# Editing a minibinder against Shufflon protein B

The target is Shufflon protein B from Enterobacteriaceae.

Target sequence: MCQSGVWKHVGKGDIQVVSVTAEAWRFPSTTAWCPAGKKITGGGANCFTPGGSIWLVHSAPAGDNGWVATCDTTKDKNASIIVHALCL

Starting binder: SSEVLREARSIGEQLINATSVSQIRRLIAKLPSLARRAKRAGALEEAREILIEAMRQANRAIIERELIGLQDAMNAFSNKVGESFEAAEKSH

The predicted pose of the binder on its target:
């Protein structure tokens, strides 16, 4: 975090990563929420399906304290998603 | 038949427009019967494709409308589609 033109170390509440998984047929979707008192500073997701291609079709902040994502297998099969919220 | 496909489209539209978990759960409850009737009518694949497209649109819609609280119910709907249509496909 930059303050007054000087790089400042983020204090003892360094970035906390919250990870949430979900599984669903074709369109797994979930949100990782930051703990109370922390704000979203970044995020990401990874999509998994056995033996096939899968697409991350949405990945974005959810309000000011979460990260939301959705996968699409484009096939008739189950898939899973893990969403990571980087909270500060 | 056209009646089963009209019902699949109606369920799909209601899913896209849903704003509550209760609305989605009522639609989930209709899926086993719909799938069985679609199988009997020779329309199983087409009904499934109607619902899949509706699910794609609904997943986008809940994010665009900031209805994130519906994600678990939407996942449950998707699971029930997969389950119901697989069961109907395997039925005699």
């Amino acid at each position: 975090m930059c303050q007054s033109g000087v790089w400042k170390h983020v204090g003892k509440g360094d970035i906390q990563v919250v990870s949430v998984t979900a599984e669903a047929w074709r369109f797994p979707s979930t949100t990782a929420w930051c703990p109370a008192g922390k704000k979203i500073t970044g995020g990401g997701a990874n999509c998994f399906t056995p033996g096939g291609s899968i697409w991350l079709v949405h990945s974005a902040p959810a309000g000011d304290n979460g990260w939301v994502a959705t996968c699409d297998t484009t096939k008739d099969k189950n898939a899973s998603i893990i969403v990571h919220a980087l909270c500060l | 038949s056209s009646e089963v496909l009209r019902e699949a489209r109606s369920i799909g539209e209601q899913l896209i427009n849903a704003t509550s978990v209760s609305q989605i759960r009522r639609l989930i409850a209709k899926l086993p019967s719909l799938a069985r009737r679609a199988k009997r009518a020779g329309a199983l694949e087409e009904a499934r494709e109607i619902l899949i497209e509706a699910m794609r649109q609904a997943n986008r819609a809940i994010i665009e409308r900031e209805l994130i609280g519906l994600q678990d119910a939407m996942n449950a709907f998707s699971n029930k589609v997969g389950e119901s249509f697989e069961a109907a496909e395997k039925s005699h």

All structures and outcomes described here are computed predictions, plausible but not verified by measurement.

## Ile68Leu

Scoring of Ile68Leu places its predicted binding above that of the starting design. On helix 4 of the binder, Ile68 rests against the target's Thr31 and Val68. Leucine keeps both partners and also reaches the target's Trp33. The two side chains are equal in size, but leucine branches farther from the backbone, which probably suits this largely nonpolar strand surface. This design becomes the current lead.

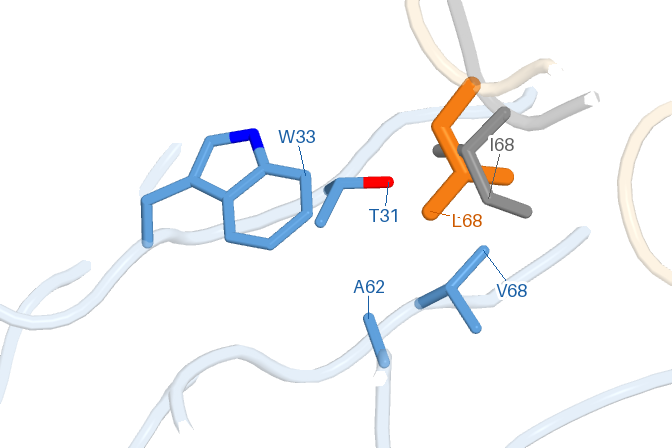
Ile68Leu with target Thr31, Trp33, Ala62 and Val68, showing the old side chain in gray, the new one in orange and target residues in blue. Throughout, dashed lines are the polar contacts of just the one model drawn; a bond that most other predictions lack is treated as absent in the text.

## Arg48Tyr

The predicted effect of Arg48Tyr on binding, judged against the current lead, is a large reduction. Arg48, on binder helix 3, forms a salt bridge with the target's Asp76, whereas tyrosine finds no lasting partner. The binder shifts, its Ile52 and Met55 come away from target Trp25, and its Gln71 loses a hydrogen bond to the backbone of target Thr30. A positive charge here seems to help hold the wider interface in place, and arginine stays.

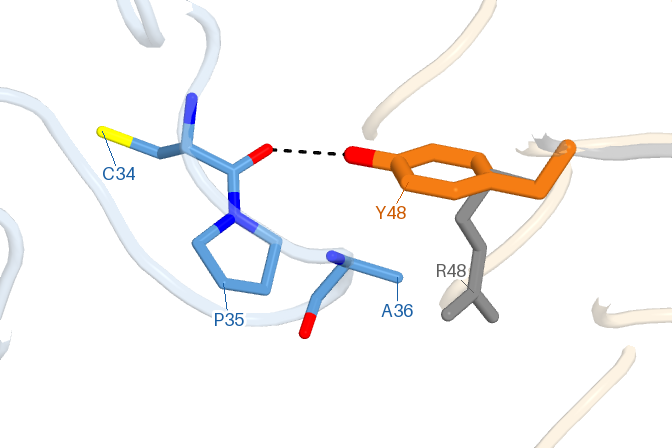
Arg48Tyr, with the old binder laid onto the new pose and target Cys34, Pro35 and Ala36 drawn.

## Val81Thr

The Val81Thr design is expected to lose much of its affinity for the target. Val81, on binder helix 4, lies against target Trp25. With threonine, the binder has no reliable placement, so there are no new contacts to read. Threonine has nearly the shape of valine but trades a methyl for a hydroxyl, which suggests that polarity is costly beside the indole ring. The edit is dropped.

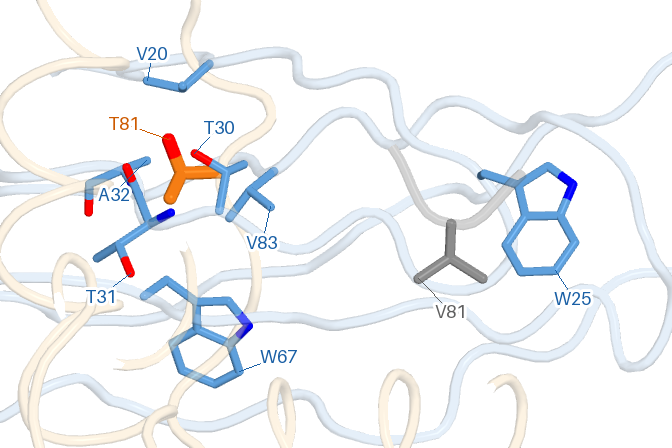
Val81Thr laid onto the earlier design's pose, with target residues including Trp25, Thr30 and Thr31.

## Ile52Met/Ser78Asn

In predicted binding, Ile52Met/Ser78Asn falls far below the current lead. On binder helix 3, Ile52 touches target Trp25, Arg26 and Phe27, and methionine gives up Phe27. On helix 4, Ser78 only grazes Trp25 and Phe27, while asparagine leans on Phe27 and hydrogen bonds to its backbone.

That local gain comes with a shifted pose. Binder Leu68 leaves target Val68, binder Gln71 loses its bond to the target's Thr30 backbone, and binder Arg56 moves away from the like charge of target Arg26. The disruption apparently outweighs the gains, though neither edit can be blamed alone. Neither is kept.

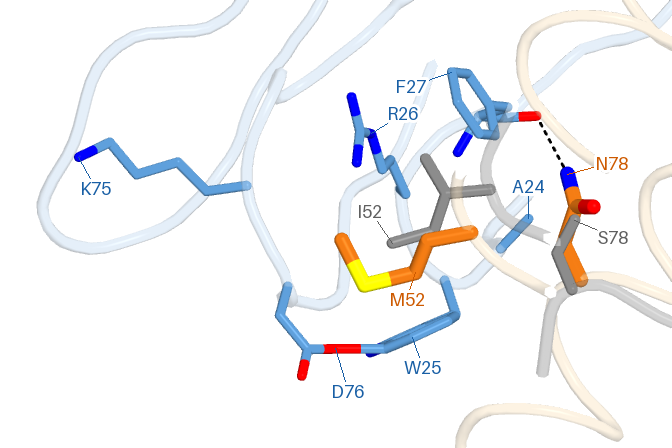
Ile52Met/Ser78Asn with target residues including Trp25, Arg26 and Phe27.

## Val81Phe

The computed effect of Val81Phe on binding is about neutral. Phenylalanine meets target Trp25 just as valine does, while binder Ile52 loses touch with target Arg26. Read alongside the threonine design, this suggests that nonpolar character matters more than size at binder position 81. With no clear gain, the current lead keeps valine.

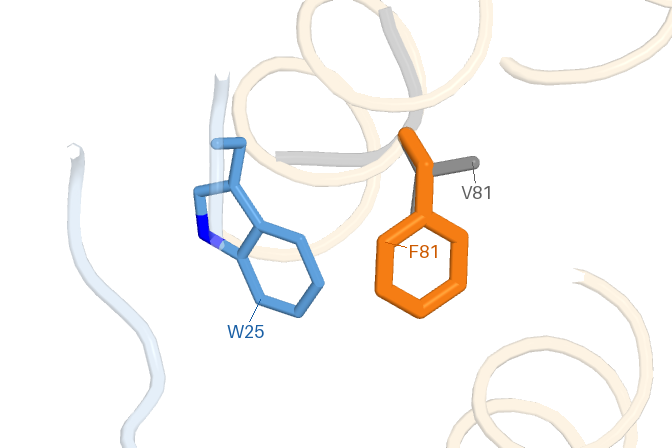
Val81Phe beside target Trp25.

## Asn79Ile

The Asn79Ile design is predicted to bind far more weakly than the current lead. Asn79, on binder helix 4, sits against target Ala24 and hydrogen bonds to the backbone of target Trp25. The isoleucine design yields no trustworthy complex. A hydrocarbon side chain cannot supply that bond and may cover a backbone group that needs a polar partner. Asparagine stays.

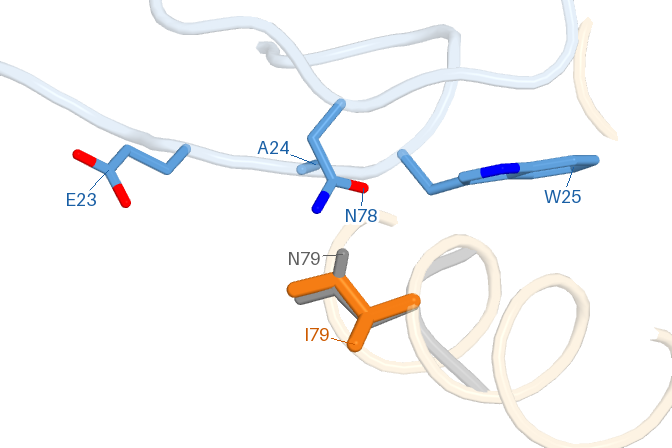
Asn79Ile laid onto the earlier design's pose, with target Glu23, Ala24, Trp25 and Asn78.

## Arg56Phe

Scoring of Arg56Phe puts its modelled binding below that of the current lead. Arg56, on binder helix 3, lies along target Phe27 and forms a salt bridge with target Asp72, although it is also near the positive charge of target Arg26. Phenylalanine retains only the Phe27 contact. Elsewhere, binder Arg48 gains a contact with target Trp25, and binder Gln71 loses its bond to the target's Thr30 backbone. The salt bridge seems worth more than relief from the nearby like charge, and the edit is set aside.

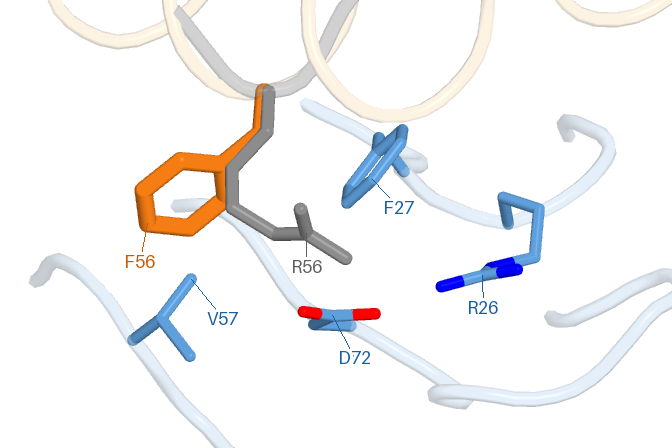
Arg56Phe with target Arg26, Phe27, Val57 and Asp72.

## Asn59Ile

Judged against the current lead, Asn59Ile brings a large reduction in predicted binding. Asn59, on binder helix 3, only brushes target Phe27 and Ser29, yet the isoleucine design has no dependable binding position. Such light contacts do not explain so large a loss. One possibility is that a side chain branched next to the backbone fits poorly here. The current lead is unchanged.

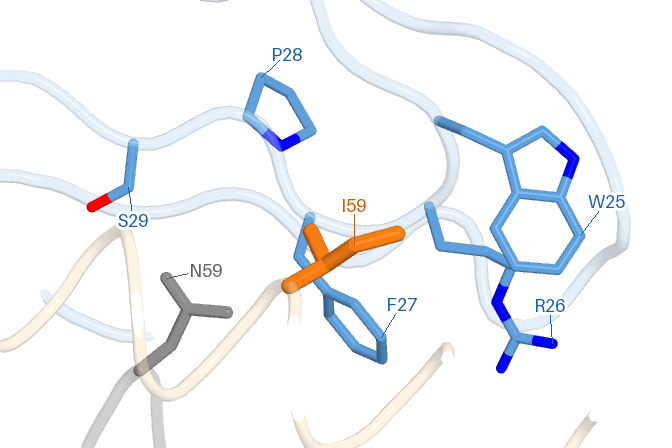
Asn59Ile laid onto the earlier design's pose, with target residues Trp25 through Ser29.

## Arg65Lys

The Arg65Lys design is expected to keep roughly the affinity of the current lead. Neither side chain at this helix 3 position of the binder makes a persistent contact with the target, and the positive charge is conserved. Binder Arg48 picks up a contact with target Trp25, without evident benefit. The edit is not carried forward.

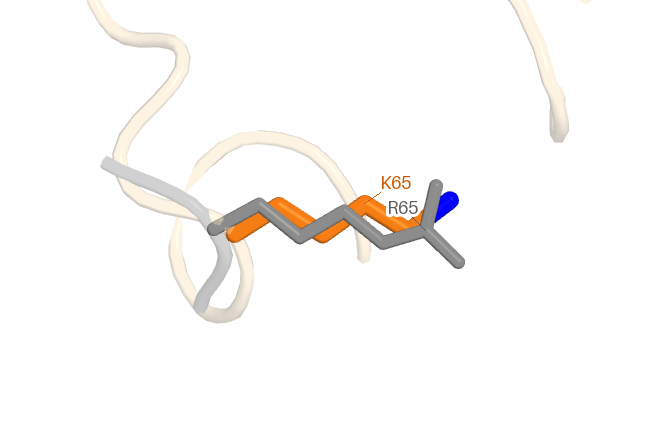
Arg65Lys, with no target residue close enough to be drawn.

## Gly82Trp

Gly82Trp ranks below the current lead in computed binding. Gly82, on binder helix 4, scarcely reaches target Trp25. Tryptophan makes fuller contact with it, but binder Gln71 loses its hydrogen bond to the target's Thr30 backbone. Making room for the bulky ring may disturb the seating of the helix, so added contact need not be a net gain. Glycine stays.

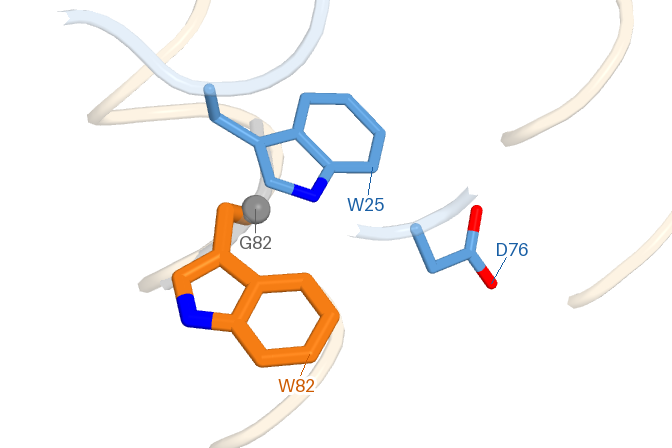
Gly82Trp with target Trp25 and Asp76.

## Leu31Val/Leu68Tyr

The predicted effect of Leu31Val/Leu68Tyr on binding is an improvement over the current lead. Binder position 31, on helix 2, has no regular contact with the target before or after. At binder position 68, tyrosine keeps target Trp33 and Val68 and exchanges target Thr31 for Ala62. Binder Gln71 loses its bond to the target's Thr30 backbone, so that bond is evidently dispensable in this design.

An aromatic ring plausibly covers this nonpolar patch better than leucine does. The edits are not tested separately, however, and valine could contribute through the binder's fold. Both enter the current lead.

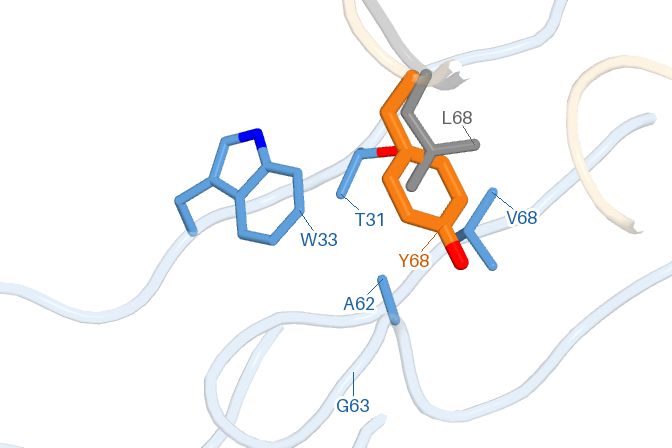
Leu68Tyr with target Thr31, Trp33, Ala62, Gly63 and Val68.

## Asn59Leu/Gln71His

The Asn59Leu/Gln71His design is predicted to lose affinity. At binder position 59, leucine settles against target Phe27, which asparagine only skims. In the current lead, Gln71 on binder helix 4 touches target Ser29 and Thr30 and hydrogen bonds to Ser29, Thr31 and the Thr31 backbone. Histidine keeps the Ser29 and Thr30 interactions but loses the bonds to Thr31, while binder Ser78 gains a bond to the target's Trp25 backbone.

A rigid ring may serve this hydroxyl-rich strand less well than a flexible amide, though leucine could also be responsible. Both edits are dropped.

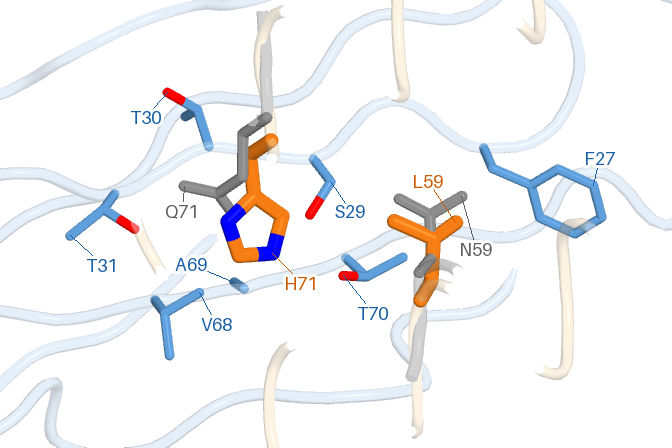
Asn59Leu/Gln71His with target residues including Phe27, Ser29, Thr30 and Thr31.

## Arg60Trp

Scoring of Arg60Trp places its predicted binding far below that of the current lead. Arg60, on binder helix 3, makes only glancing contact with target His58, and the tryptophan design cannot be placed with confidence. The contacts leave the cause open: a rigid indole may crowd the interface, or the lost charge may matter. Arginine is retained.

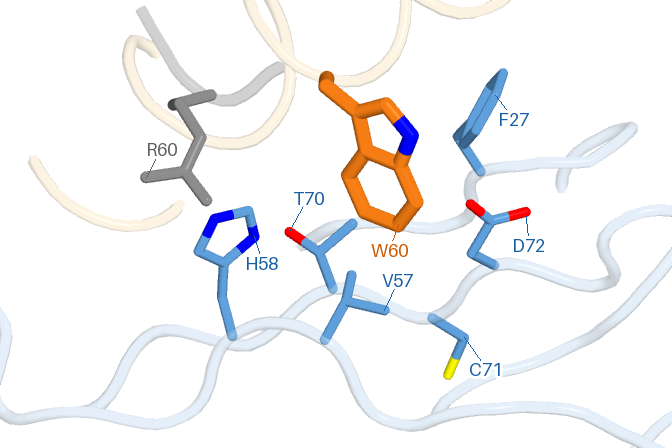
Arg60Trp laid onto the earlier design's pose, with target residues including Phe27, His58 and Asp72.

## Asn59Glu/Gln71Met

The modelled effect of Asn59Glu/Gln71Met is a large reduction in binding. No convincing bound arrangement emerges. Methionine cannot reproduce the hydrogen bonds from binder Gln71 to target Ser29 and Thr31, and glutamate brings a charge near target Phe27, where it could be partly buried. Either edit or both may account for the loss, and neither is kept.

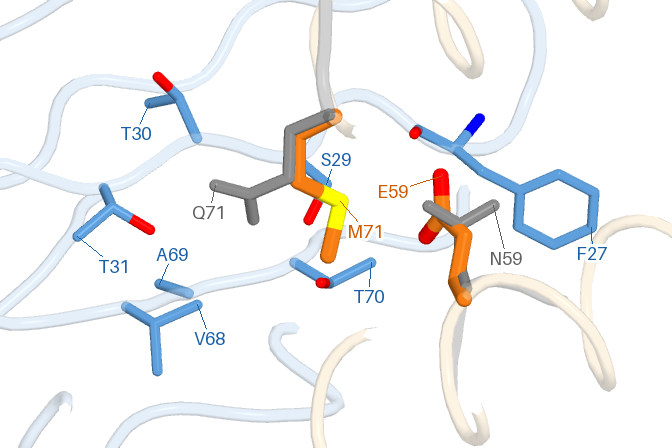
Asn59Glu/Gln71Met laid onto the earlier design's pose, with target residues including Phe27, Ser29 and Thr31.

## Arg48Lys

The Arg48Lys design is expected to gain affinity over the current lead. Lysine preserves the salt bridge with target Asp76 and also lies against target Trp25, while binder Gln71 sits less snugly on target Ser29 but still hydrogen bonds to it. Unlike tyrosine at this position, lysine keeps the positive charge, and its methylene chain probably suits the neighboring indole. This design becomes the current lead.

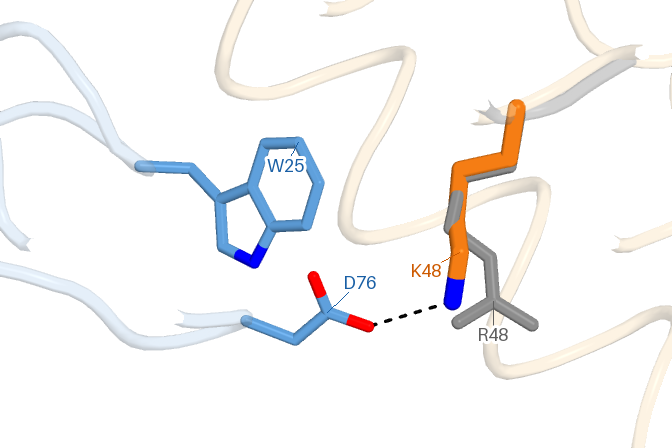
Arg48Lys with target Trp25 and Asp76.

## Asn79Arg

Asn79Arg comes out about level with the current lead in predicted binding. Binder Asn79 hydrogen bonds to the backbone of target Trp25. Arginine bonds instead to the backbone of target Glu23 and touches Ala24, while binder Ser78 takes up contact with Trp25 and bonds to its backbone. The contrast with isoleucine suggests that this position needs a hydrogen-bonding side chain but allows different lengths. The edit is not adopted.

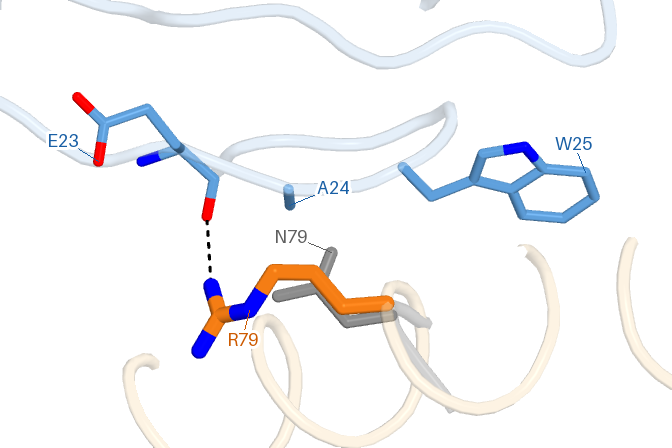
Asn79Arg with target Glu23, Ala24 and Trp25.

## The final design: Leu31Val/Arg48Lys/Ile68Tyr

The best design overall carries Leu31Val/Arg48Lys/Ile68Tyr, reaching tyrosine by way of leucine. Its predicted binding is far better than that of the start, and its interface is modelled with confidence.

Final binder: SSEVLREARSIGEQLINATSVSQIRRLIAKVPSLARRAKRAGALEEAKEILIEAMRQANRAIIERELYGLQDAMNAFSNKVGESFEAAEKSH

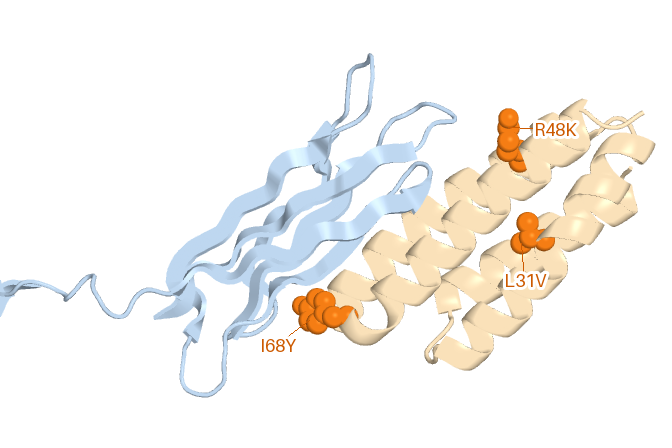
The whole final complex, with the target in pale blue, the binder in pale orange and side chains that differ from the start as orange spheres.

## What this target wants from a binder

The predictions favor a binder whose helices 3 and 4 cover two largely nonpolar patches. Binder Ile52, Met55 and Val81 gather around the patch formed by target Trp25 and Phe27, with valine or phenylalanine acceptable at 81. At the other patch, binder Ile63 meets target His58 and Val68, and binder Tyr68 spans target Trp33, Ala62 and Val68. Leucine outranks isoleucine at binder position 68, and tyrosine, paired with Leu31Val, ranks higher still.

Among polar contacts, the predictions favor positive binder residues facing the target's aspartates: lysine at 48 for Asp76 and arginine at 56 for Asp72. They also favor keeping the hydrogen bonds of helix 4, from binder Gln71 to target Ser29 and Thr31, and from asparagine or arginine at 79 to the target backbone. Binder Asn75, which is never edited, bonds to the backbone of target Ser29.

The binder edits they disfavor are aromatic rings in place of either salt bridge, threonine at 81, isoleucine at 79, tryptophan at 60 or 82, and the Ile52Met/Ser78Asn pair. Every design that replaces Asn59 also ranks lower, although only isoleucine is tested alone, so light contact with the target does not mean a position is free to change.